Fitting a nanobody to the CUB domain of nas-39

A binder that lies across exposed beta strands has two chemical problems to solve. It must cover greasy side chains closely enough to exclude water, and it must supply hydrogen bonds to the polar groups that it buries along the way. The site on the CUB domain of the Caenorhabditis elegans zinc metalloproteinase nas-39 posed both, with phenylalanine, leucine and isoleucine lying among threonines and bordered by loops carrying acidic residues.

The target sequence was: CGGYLKASNGSISSPNFPEMYPNSKTCIWEIEAPDGYHIFLNFTKFNVEGMKTECAYDYVKIGDSEKLCGEYHEALLFTTPRNRVRIEFSSDSSVERDGFFANFIAD

The starting binder, a nanobody of 116 residues, was: QVQLQESGGGLVQAGGSLRLSCAASGNVSRIHFMGWYRQAPGKEREFVAGIGRRFTLYADSVKGRFTISRDNAKNTVYLQMNSLKPEDTAVYYCAALTYSYSSQYWGQGTQVTVSS

Modelled complex:
């Protein structure tokens, strides 16, 4: 899981998606768009274990954002300040959920 | 800060059309993406359509029936809703994203009711 992605569009997901993600996993994506572009992220599925106010265990972190966790039924949309973004997924030693799926578009 | 004001909602018969507007004011130069969500009674809020600098995006349930467009001079986006169905009944919310991971702005919502 994870890796360097230099493309104008694509997708990322938790390991095993759409099955539950494994314990004790760390995935790091680095997405690069052309100079002058921003990256639009559309999380169409998101169910990551944790209390939304803290995300002490499992989380997704988008660049310098606060950690994200919990269950969202609506699309979660983000745009980046630069043409590069690092996205981290981390799971701890217990409790799995369905994970996430996100599309990205250079814009 | 960004302020969003929706308009154009109302009551319409199935098969009819409505056009929603969302006017943005304030720091509009920082808006990257504008779009629409909707929430029906007893249901979760769902994405409907949105427009960025170089792309548009539609939920599968509205693709082919709804069209999003933008007037940059007025900082306004429009949602043309055709072939409306009772299942399209919801409060429609305008949303805007700026070039910041945590900055998302919402309008107050406008009611769309589609009768059979």
């Amino acid at each position: 899981c994870g890796g360097y992605l230099k493309a104008s569009n694509g997708s990322i997901s938790s390991p095993n998606f759409p099955e539950m993600y494994p314990n004790s996993k760390t995935c790091i994506w680095e997405i690069e768009a052309p100079d002058g572009y921003h990256i639009f992220l559309n999380f169409t599925k998101f169910n990551v274990e944790g209390m939304k106010t803290e995300c002490a265990y499992d989380y997704v972190k988008i660049g310098d954002s606060e950690k994200l966790c919990g269950e969202y039924h609506e699309a979660l949309l983000f745009t980046t300040p630069r043409n590069r973004v690092r996205i981290e997924f981390s799971s701890d030693s217990s409790v799995e959920r369905d994970g996430f799926f996100a599309n990205f578009i250079a814009d | 800060q960004v302020q969003l004001q929706e308009s154009g909602g109302g009551l319409v018969q199935a098969g009819g059309s409505l056009r929603l507007s969302c006017a943005a004011s304030g720091n509009v130069s920082r808006i990257h993406f504008m779009g629409w969500y909707r929430q029906a009674p007893g249901k979760e809020r769902e994405f409907v359509a949105g427009i960025g600098r170089r792309f548009t995006l539609y939920a599968d349930s509205v693709k082919g029936r709804f069209t999003i467009s933008r007037d940059n001079a007025k900082n306004t986006v429009y949602l043309q809703m055709n072939s409306l169905k009772p299942e399209d009944t919801a409060v429609y919310y305008c949303a805007a994203l700026t070039y910041s991971y945590s900055s998302q702005y919402w309008g107050q919502g406008t009611q769309v009711t589609v009768s059979s």

Residues are numbered sequentially along each chain, without an antibody numbering scheme. All structures and binding outcomes here were computed, and none was measured. At each step a script edited the running best, and the variant was compared with that design.

At the outset, the binder's CDR1 loop lay against the target's His38, Phe40, Leu77 and Thr79. CDR2 gathered around the target's Asp107, the last residue of the chain shown, while CDR3 reached across the target's Leu77 and Phe78 toward its Ile62 and Pro81.

The first step changed Arg53 to Asn in CDR2, and the predicted affinity improved. Both residues packed against the target's Asp107 and hydrogen-bonded to it through their backbone, so the arginine's charge had not been supplying a salt bridge. The binder's His32 now also packed against that aspartate. A shorter side chain may have let its neighbours settle, although the contacts changed too little to be sure. The edit was carried forward.

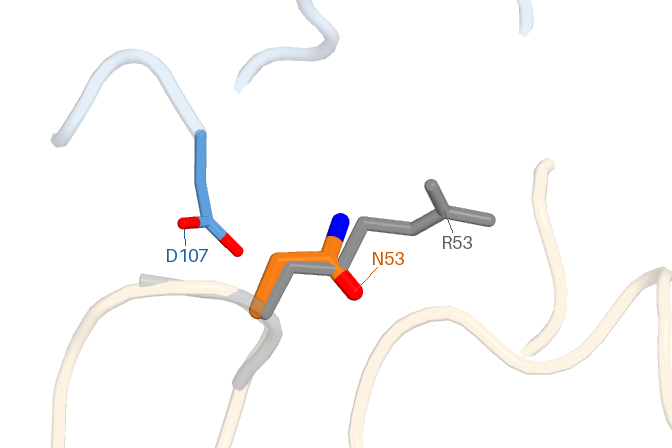
Arg53 to Asn beside the target's Asp107, with the old side chain gray, the new one orange and target residues blue, as in all close-ups. Only one of the repeated predictions is pictured each time, with dashes for its possible hydrogen bonds; some don't hold up in repeat predictions, and the text doesn't count them.

The next step changed Leu97 to Thr in CDR3, and modelled binding was better than that of the running best. Threonine preserved leucine's packing on the target's Leu77 and Phe78 and added a hydrogen bond to its Thr79. With both a methyl and a hydroxyl, it plausibly suited this border between greasy and polar surface. Some packing was lost elsewhere, but the binder's His32 gained the target's Phe40. The running best now carried Asn53 and Thr97.

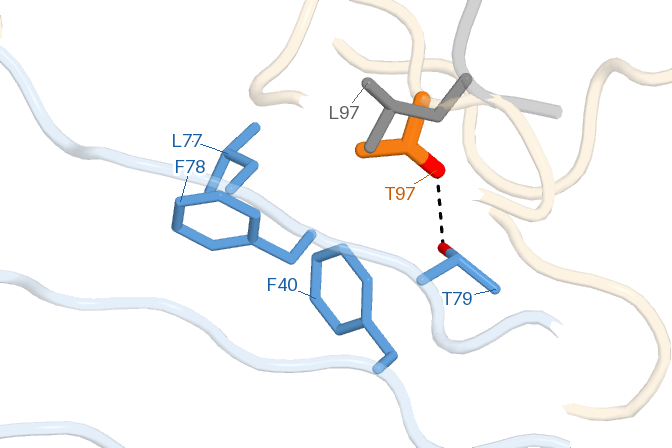
Leu97 to Thr among the target's Phe40, Leu77, Phe78 and Thr79.

With His32 to Ser in CDR1, the binder was predicted to perform far worse against the target. Histidine had packed on the target's Phe40, Thr79 and Asp107 and hydrogen-bonded to the latter two. Serine kept only the contacts with Thr79. Its hydroxyl could replace one of the ring's polar groups, but was apparently too short to span the site.

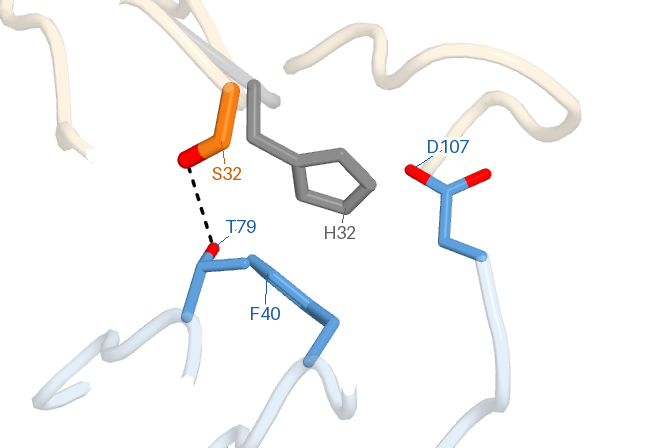
His32 to Ser with the target's Phe40, Thr79 and Asp107.

Gly52 to Asn, in CDR2, was expected to make the binder far less potent. Glycine had only grazed the target's Asp107, and the variant gave no reliable model of the complex, so its contacts could not be read. Glycine fits tight spaces and allows unusual backbone angles, and either property might have mattered here.

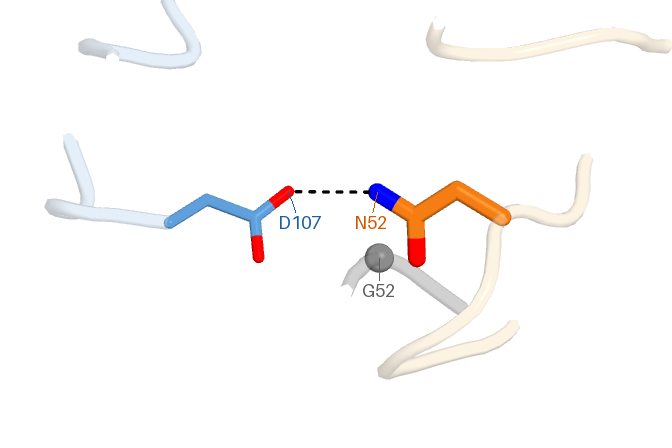
Gly52 to Asn near the target's Asp107.

Introduced together, His32 to Trp and Phe55 to Lys were a large setback for predicted binding. Tryptophan packed on the target's His38, Thr79 and Asp107, but traded histidine's hydrogen bonds for one to the Asp107 backbone. Lysine found polar partners in the target's Ser8 and Ala106 backbone. Neither new residue covered the target's Phe40 as its predecessor had, a plausible cost that this step could not divide between them.

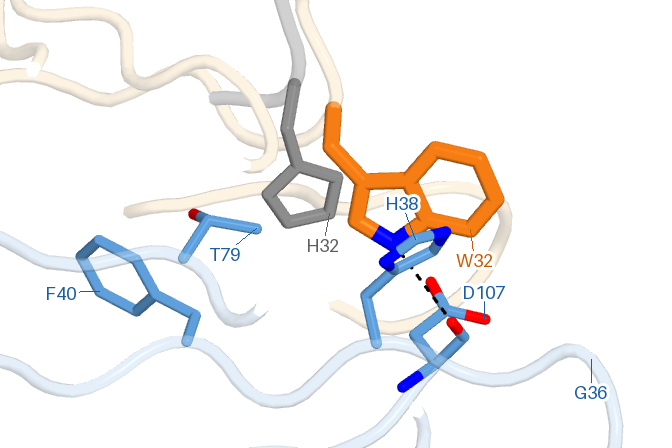
His32 to Trp with the target's Gly36, His38, Phe40, Thr79 and Asp107.

For the variant combining Thr97 to Lys and Tyr101 to Asn, the computed affinity declined sharply. Lysine reached the backbone of the target's Leu77 but gave up its Phe78 and Thr79. Tyrosine had lain against the target's Ile62, Gly63, Asp64, Ser65 and Pro81, whereas asparagine merely brushed its Thr79. The whole binder shifted, perhaps because two CDR3 supports had gone at once.

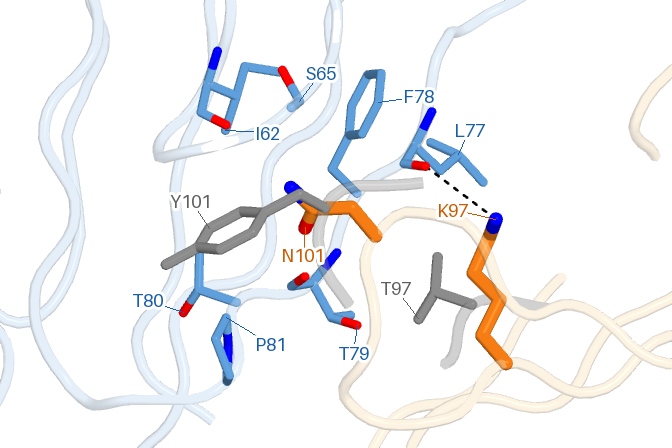
Tyr101 to Asn and Thr97 to Lys with the target's Ile62, Ser65, Leu77, Phe78, Thr79, Thr80 and Pro81.

After Tyr101 to Ile alone, predicted binding was worse than that of the running best. Isoleucine kept the target's Ile62, Ser65 and Pro81 and added its Phe78 and Thr80, but missed its Gly63 and Asp64. A branched hydrocarbon could evidently occupy this patch, though tyrosine's longer, flat side chain seemed a better match for the adjoining loop.

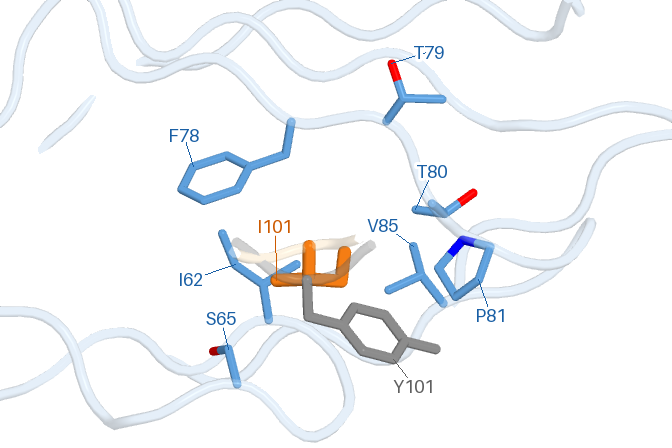
Tyr101 to Ile with the target's Ile62, Ser65, Phe78, Thr79, Thr80, Pro81 and Val85.

The form carrying Arg54 to Gly and Ser103 to Met performed far worse in the predictions. Arginine had packed on the target's Tyr37 and held its Asp107 through packing, hydrogen bonds and a salt bridge. Glycine kept only the bond made by its own backbone. Methionine, though larger than serine, lost the contact with the target's Phe78 and scarcely reached its Leu77. Either edit could have contributed.

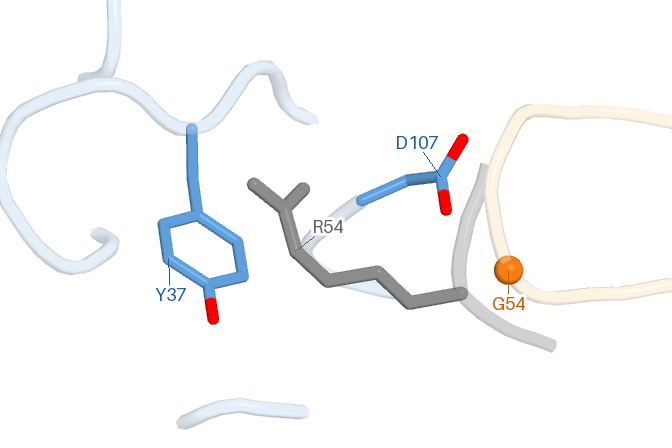
Arg54 to Gly with the target's Tyr37 and Asp107.

Phe55 to Ile, in CDR2, was predicted to leave the binder far less potent. Isoleucine still packed on the target's Ile105 and Asp107, but no longer on its Phe40, and the binder's neighbouring Arg54 lost its salt bridge. Being hydrophobic therefore seemed insufficient here. The reach and flat face of an aromatic ring probably mattered too.

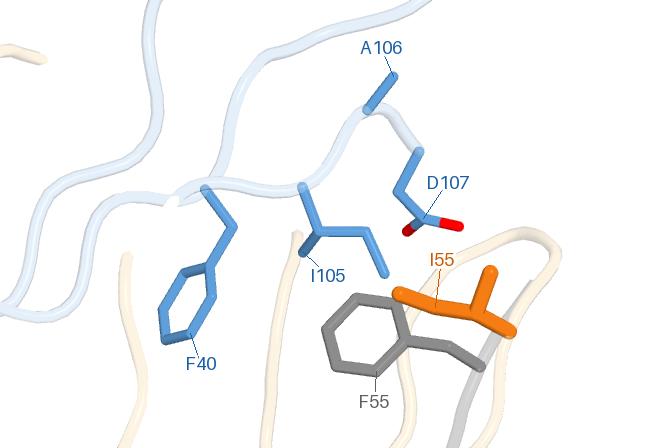
Phe55 to Ile with the target's Phe40, Ile105, Ala106 and Asp107.

His32 to Tyr together with Thr98 to Tyr was a large setback for modelled binding. The binder's Tyr32 still hydrogen-bonded to the target's Asp107, but lost the bond to its Thr79 and the packing on its Phe40. Tyr98 made a backbone hydrogen bond to that same threonine, which Thr98 had hardly touched. The effects could not be separated, but no replacement at position 32 had reproduced histidine's full set of contacts.

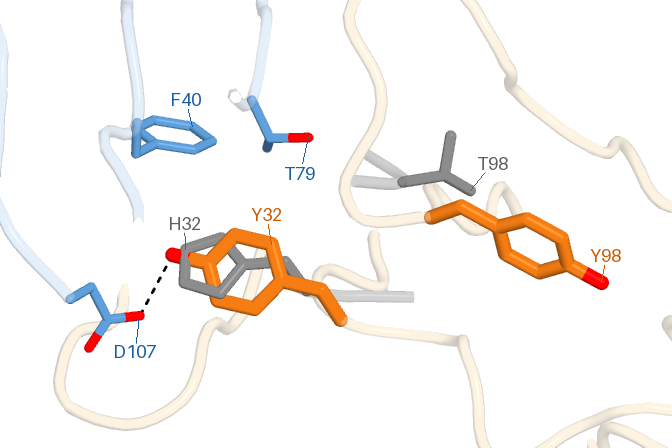
His32 to Tyr and Thr98 to Tyr with the target's Phe40, Thr79 and Asp107.

For the Tyr99 to His variant, the predicted affinity fell steeply. In CDR3, tyrosine had packed on the target's His38 and Thr79, and the smaller ring kept only His38. The binder's His32 also lost its packing on the target's Phe40 and its hydrogen bond to the target's Thr79. This suggested that Tyr99 both covered the target and helped hold CDR1 in place.

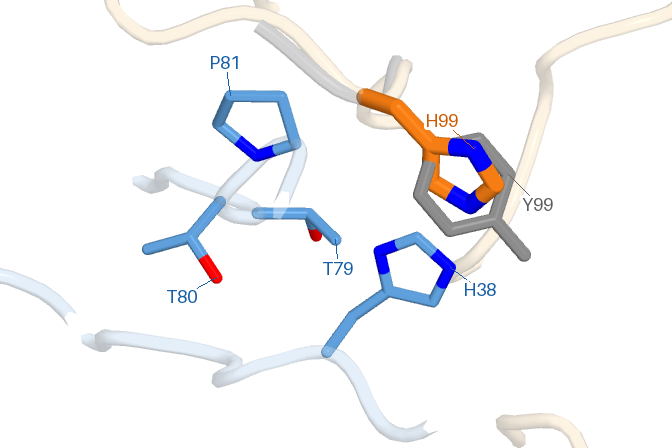
Tyr99 to His with the target's His38, Thr79, Thr80 and Pro81.

After Thr97 to Gln and Tyr99 to Asn, computed binding was far worse than that of the running best. Glutamine kept a hydrogen bond to the target's Thr79 and added one to its Leu77 backbone, but left its Phe78. Asparagine at position 99, like histidine, retained only the target's His38. The added hydrogen bond apparently could not offset the lost packing, although neither edit was isolated.

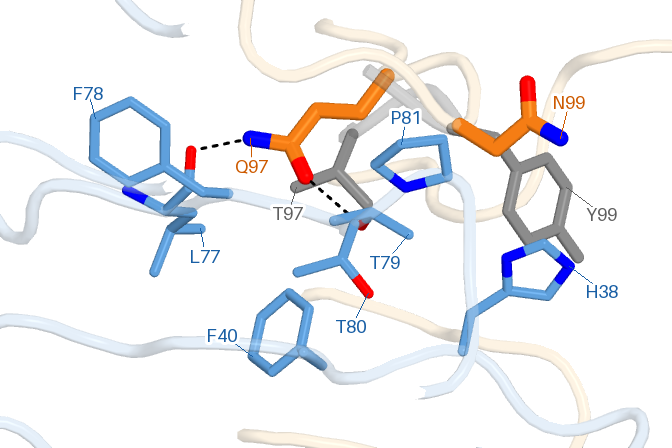
Thr97 to Gln and Tyr99 to Asn with the target's His38, Phe40, Leu77, Phe78, Thr79, Thr80 and Pro81.

The form carrying Thr56 to Ala and Ser102 to Lys was predicted to perform better than the running best. Binder position 56 had no steady contact with the target before or after, and position 102 only grazed the target's Leu77 and Phe78 in either form. Elsewhere, a little packing was lost. The contacts did not explain the gain, and neither edit could take the credit alone. Both joined Asn53 and Thr97 in the running best.

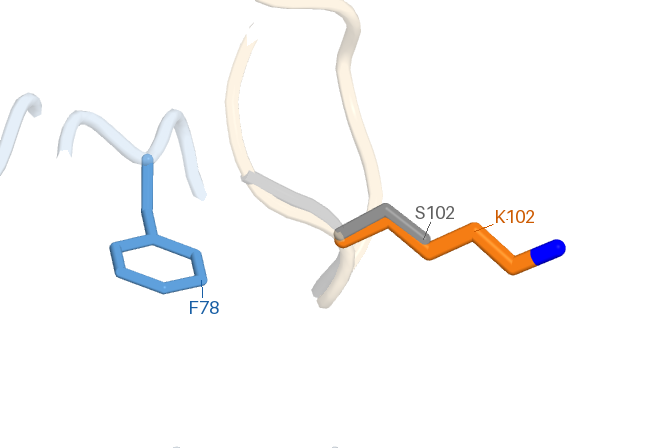
Ser102 to Lys near the target's Phe78.

Gly52 to Asn combined with Tyr101 to Phe was expected to make the binder far less potent. No trustworthy binding pose emerged. Because Asn52 had already produced this result alone, the step revealed little about whether the binder's Tyr101 needed its hydroxyl beside the target's loop from Gly63 to Ser65.

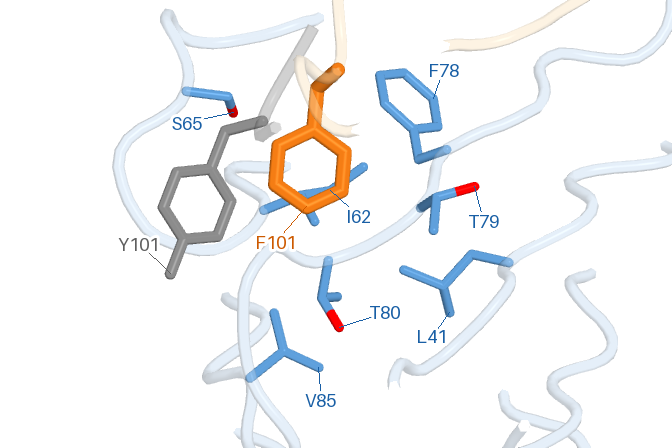
Tyr101 to Phe with the target's Leu41, Ile62, Ser65, Phe78, Thr79, Thr80 and Val85.

Phe33 to Met in CDR1, paired with Tyr99 to Gln, was a large setback for predicted binding. Phenylalanine had spanned the target's Phe40 and Leu77, while methionine touched only Phe40. Glutamine kept the target's His38 and lost its Thr79, as the other replacements for Tyr99 had. That recurring loss made it impossible to say how much the methionine cost.

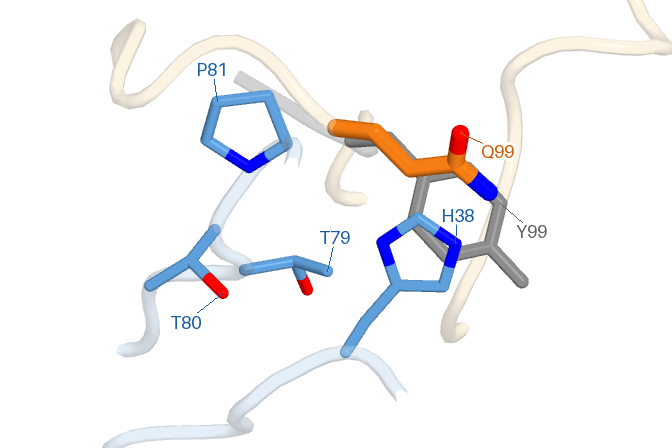
Tyr99 to Gln with the target's His38, Thr79, Thr80 and Pro81.

For the Ser100 to Gly variant, the modelled affinity dropped sharply. Both residues made a backbone-to-backbone hydrogen bond with the target's Thr79. Further along CDR3, however, the binder's Ser103 left the target's Phe78, and its Gln104 lost a backbone pairing with the target's Leu77. Glycine's flexibility may have loosened the loop's alignment with this strand.

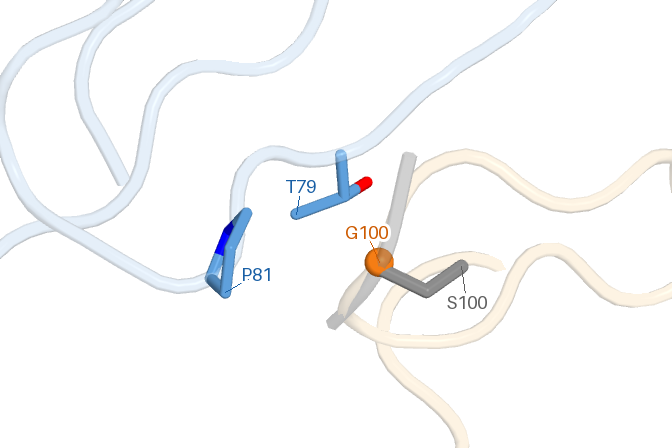
Ser100 to Gly with the target's Thr79 and Pro81.

After Phe55 to Lys, this time alone, predicted binding was far worse than that of the running best. Lysine packed on the target's Ile105 and hydrogen-bonded to its Ala106 and Asp107, but formed no salt bridge with the aspartate. Like isoleucine, it lost the target's Phe40, as did the binder's His32. The new polar contacts seemed a poor exchange for aromatic packing.

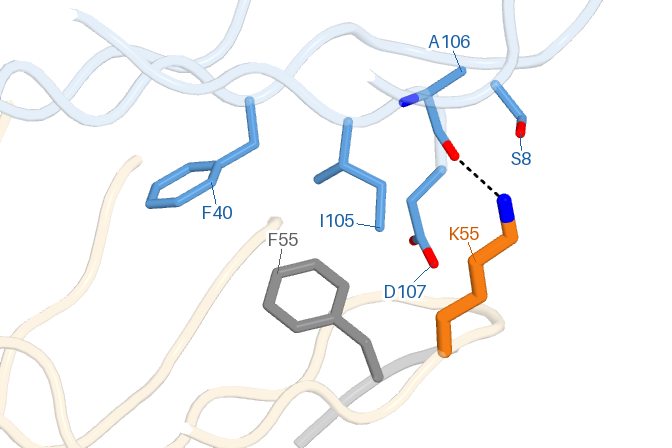
Phe55 to Lys with the target's Ser8, Phe40, Ile105, Ala106 and Asp107.

Against the target, the Ser100 to Phe form was computed to perform far worse. The backbone hydrogen bond to the target's Thr79 disappeared, along with the same Ser103 and Gln104 contacts that the binder had lost with glycine. A new salt bridge from the binder's Lys102 to the target's Glu66 did not compensate. Since both removing and enlarging the side chain disturbed CDR3, serine probably helped set the loop's shape.

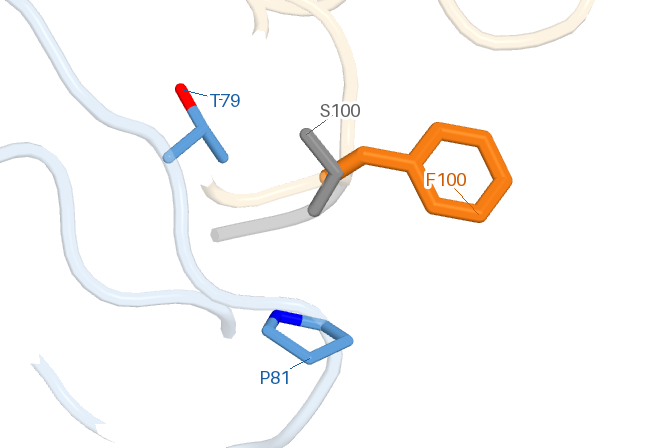
Ser100 to Phe with the target's Thr79 and Pro81.

Arg54 to Ile was predicted to render the binder far less potent. Isoleucine preserved the packing on the target's Tyr37 and Asp107, as well as the hydrogen bond from its own backbone. It lost arginine's salt bridge and side-chain hydrogen bond to Asp107. With the packing retained, this step pointed to the charged guanidinium group as the important part, consistent with the earlier glycine variant.

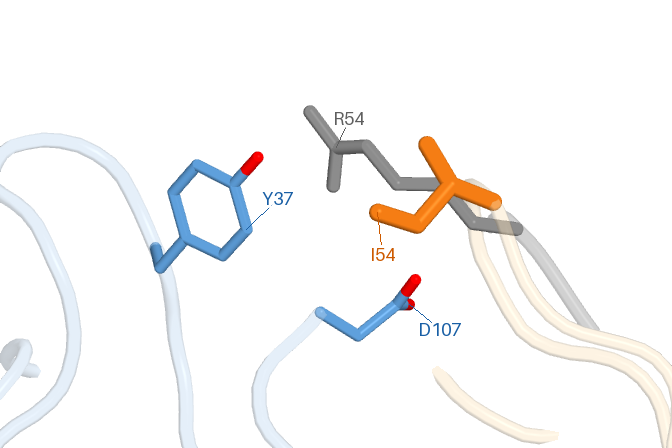
Arg54 to Ile with the target's Tyr37 and Asp107.

The overall best design carried Arg53 to Asn, Thr56 to Ala, Leu97 to Thr and Ser102 to Lys. It was predicted to bind far better than the starting design, and its interface was modelled with confidence.

Its sequence was: QVQLQESGGGLVQAGGSLRLSCAASGNVSRIHFMGWYRQAPGKEREFVAGIGNRFALYADSVKGRFTISRDNAKNTVYLQMNSLKPEDTAVYYCAATTYSYKSQYWGQGTQVTVSS

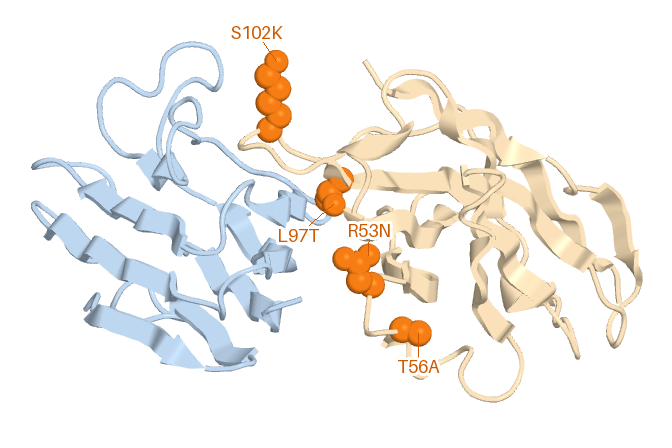
The whole final complex, with the target pale blue, the binder pale orange and the side chains that differ from the start shown as orange spheres.

For this target, the predictions favored a binder that covered Phe40, followed the strand from Leu77 to Thr79 and engaged Asp107. In the binder, that meant histidine at position 32 to reach both aromatic and polar partners, phenylalanine at 55 against the target's Phe40, and arginine at 54 for its Asp107. Phenylalanine at 33 shared in the packing, though it was never tested alone. In CDR3 they favored a compact threonine at 97, tyrosines at 99 and 101 for broad coverage, and serine at 100, where the backbone paired with the target. Asparagine was preferred to arginine at 53, and Ala56 with Lys102 was favored as a pair for reasons that remained unclear.

The predictions disfavored replacing Gly52 with asparagine, removing the charge at 54, swapping the interface rings for smaller or more flexible side chains, and putting glycine or a bulky ring at 100. They also gave little reward for new polar contacts made at the expense of close packing, especially over the target's Phe40.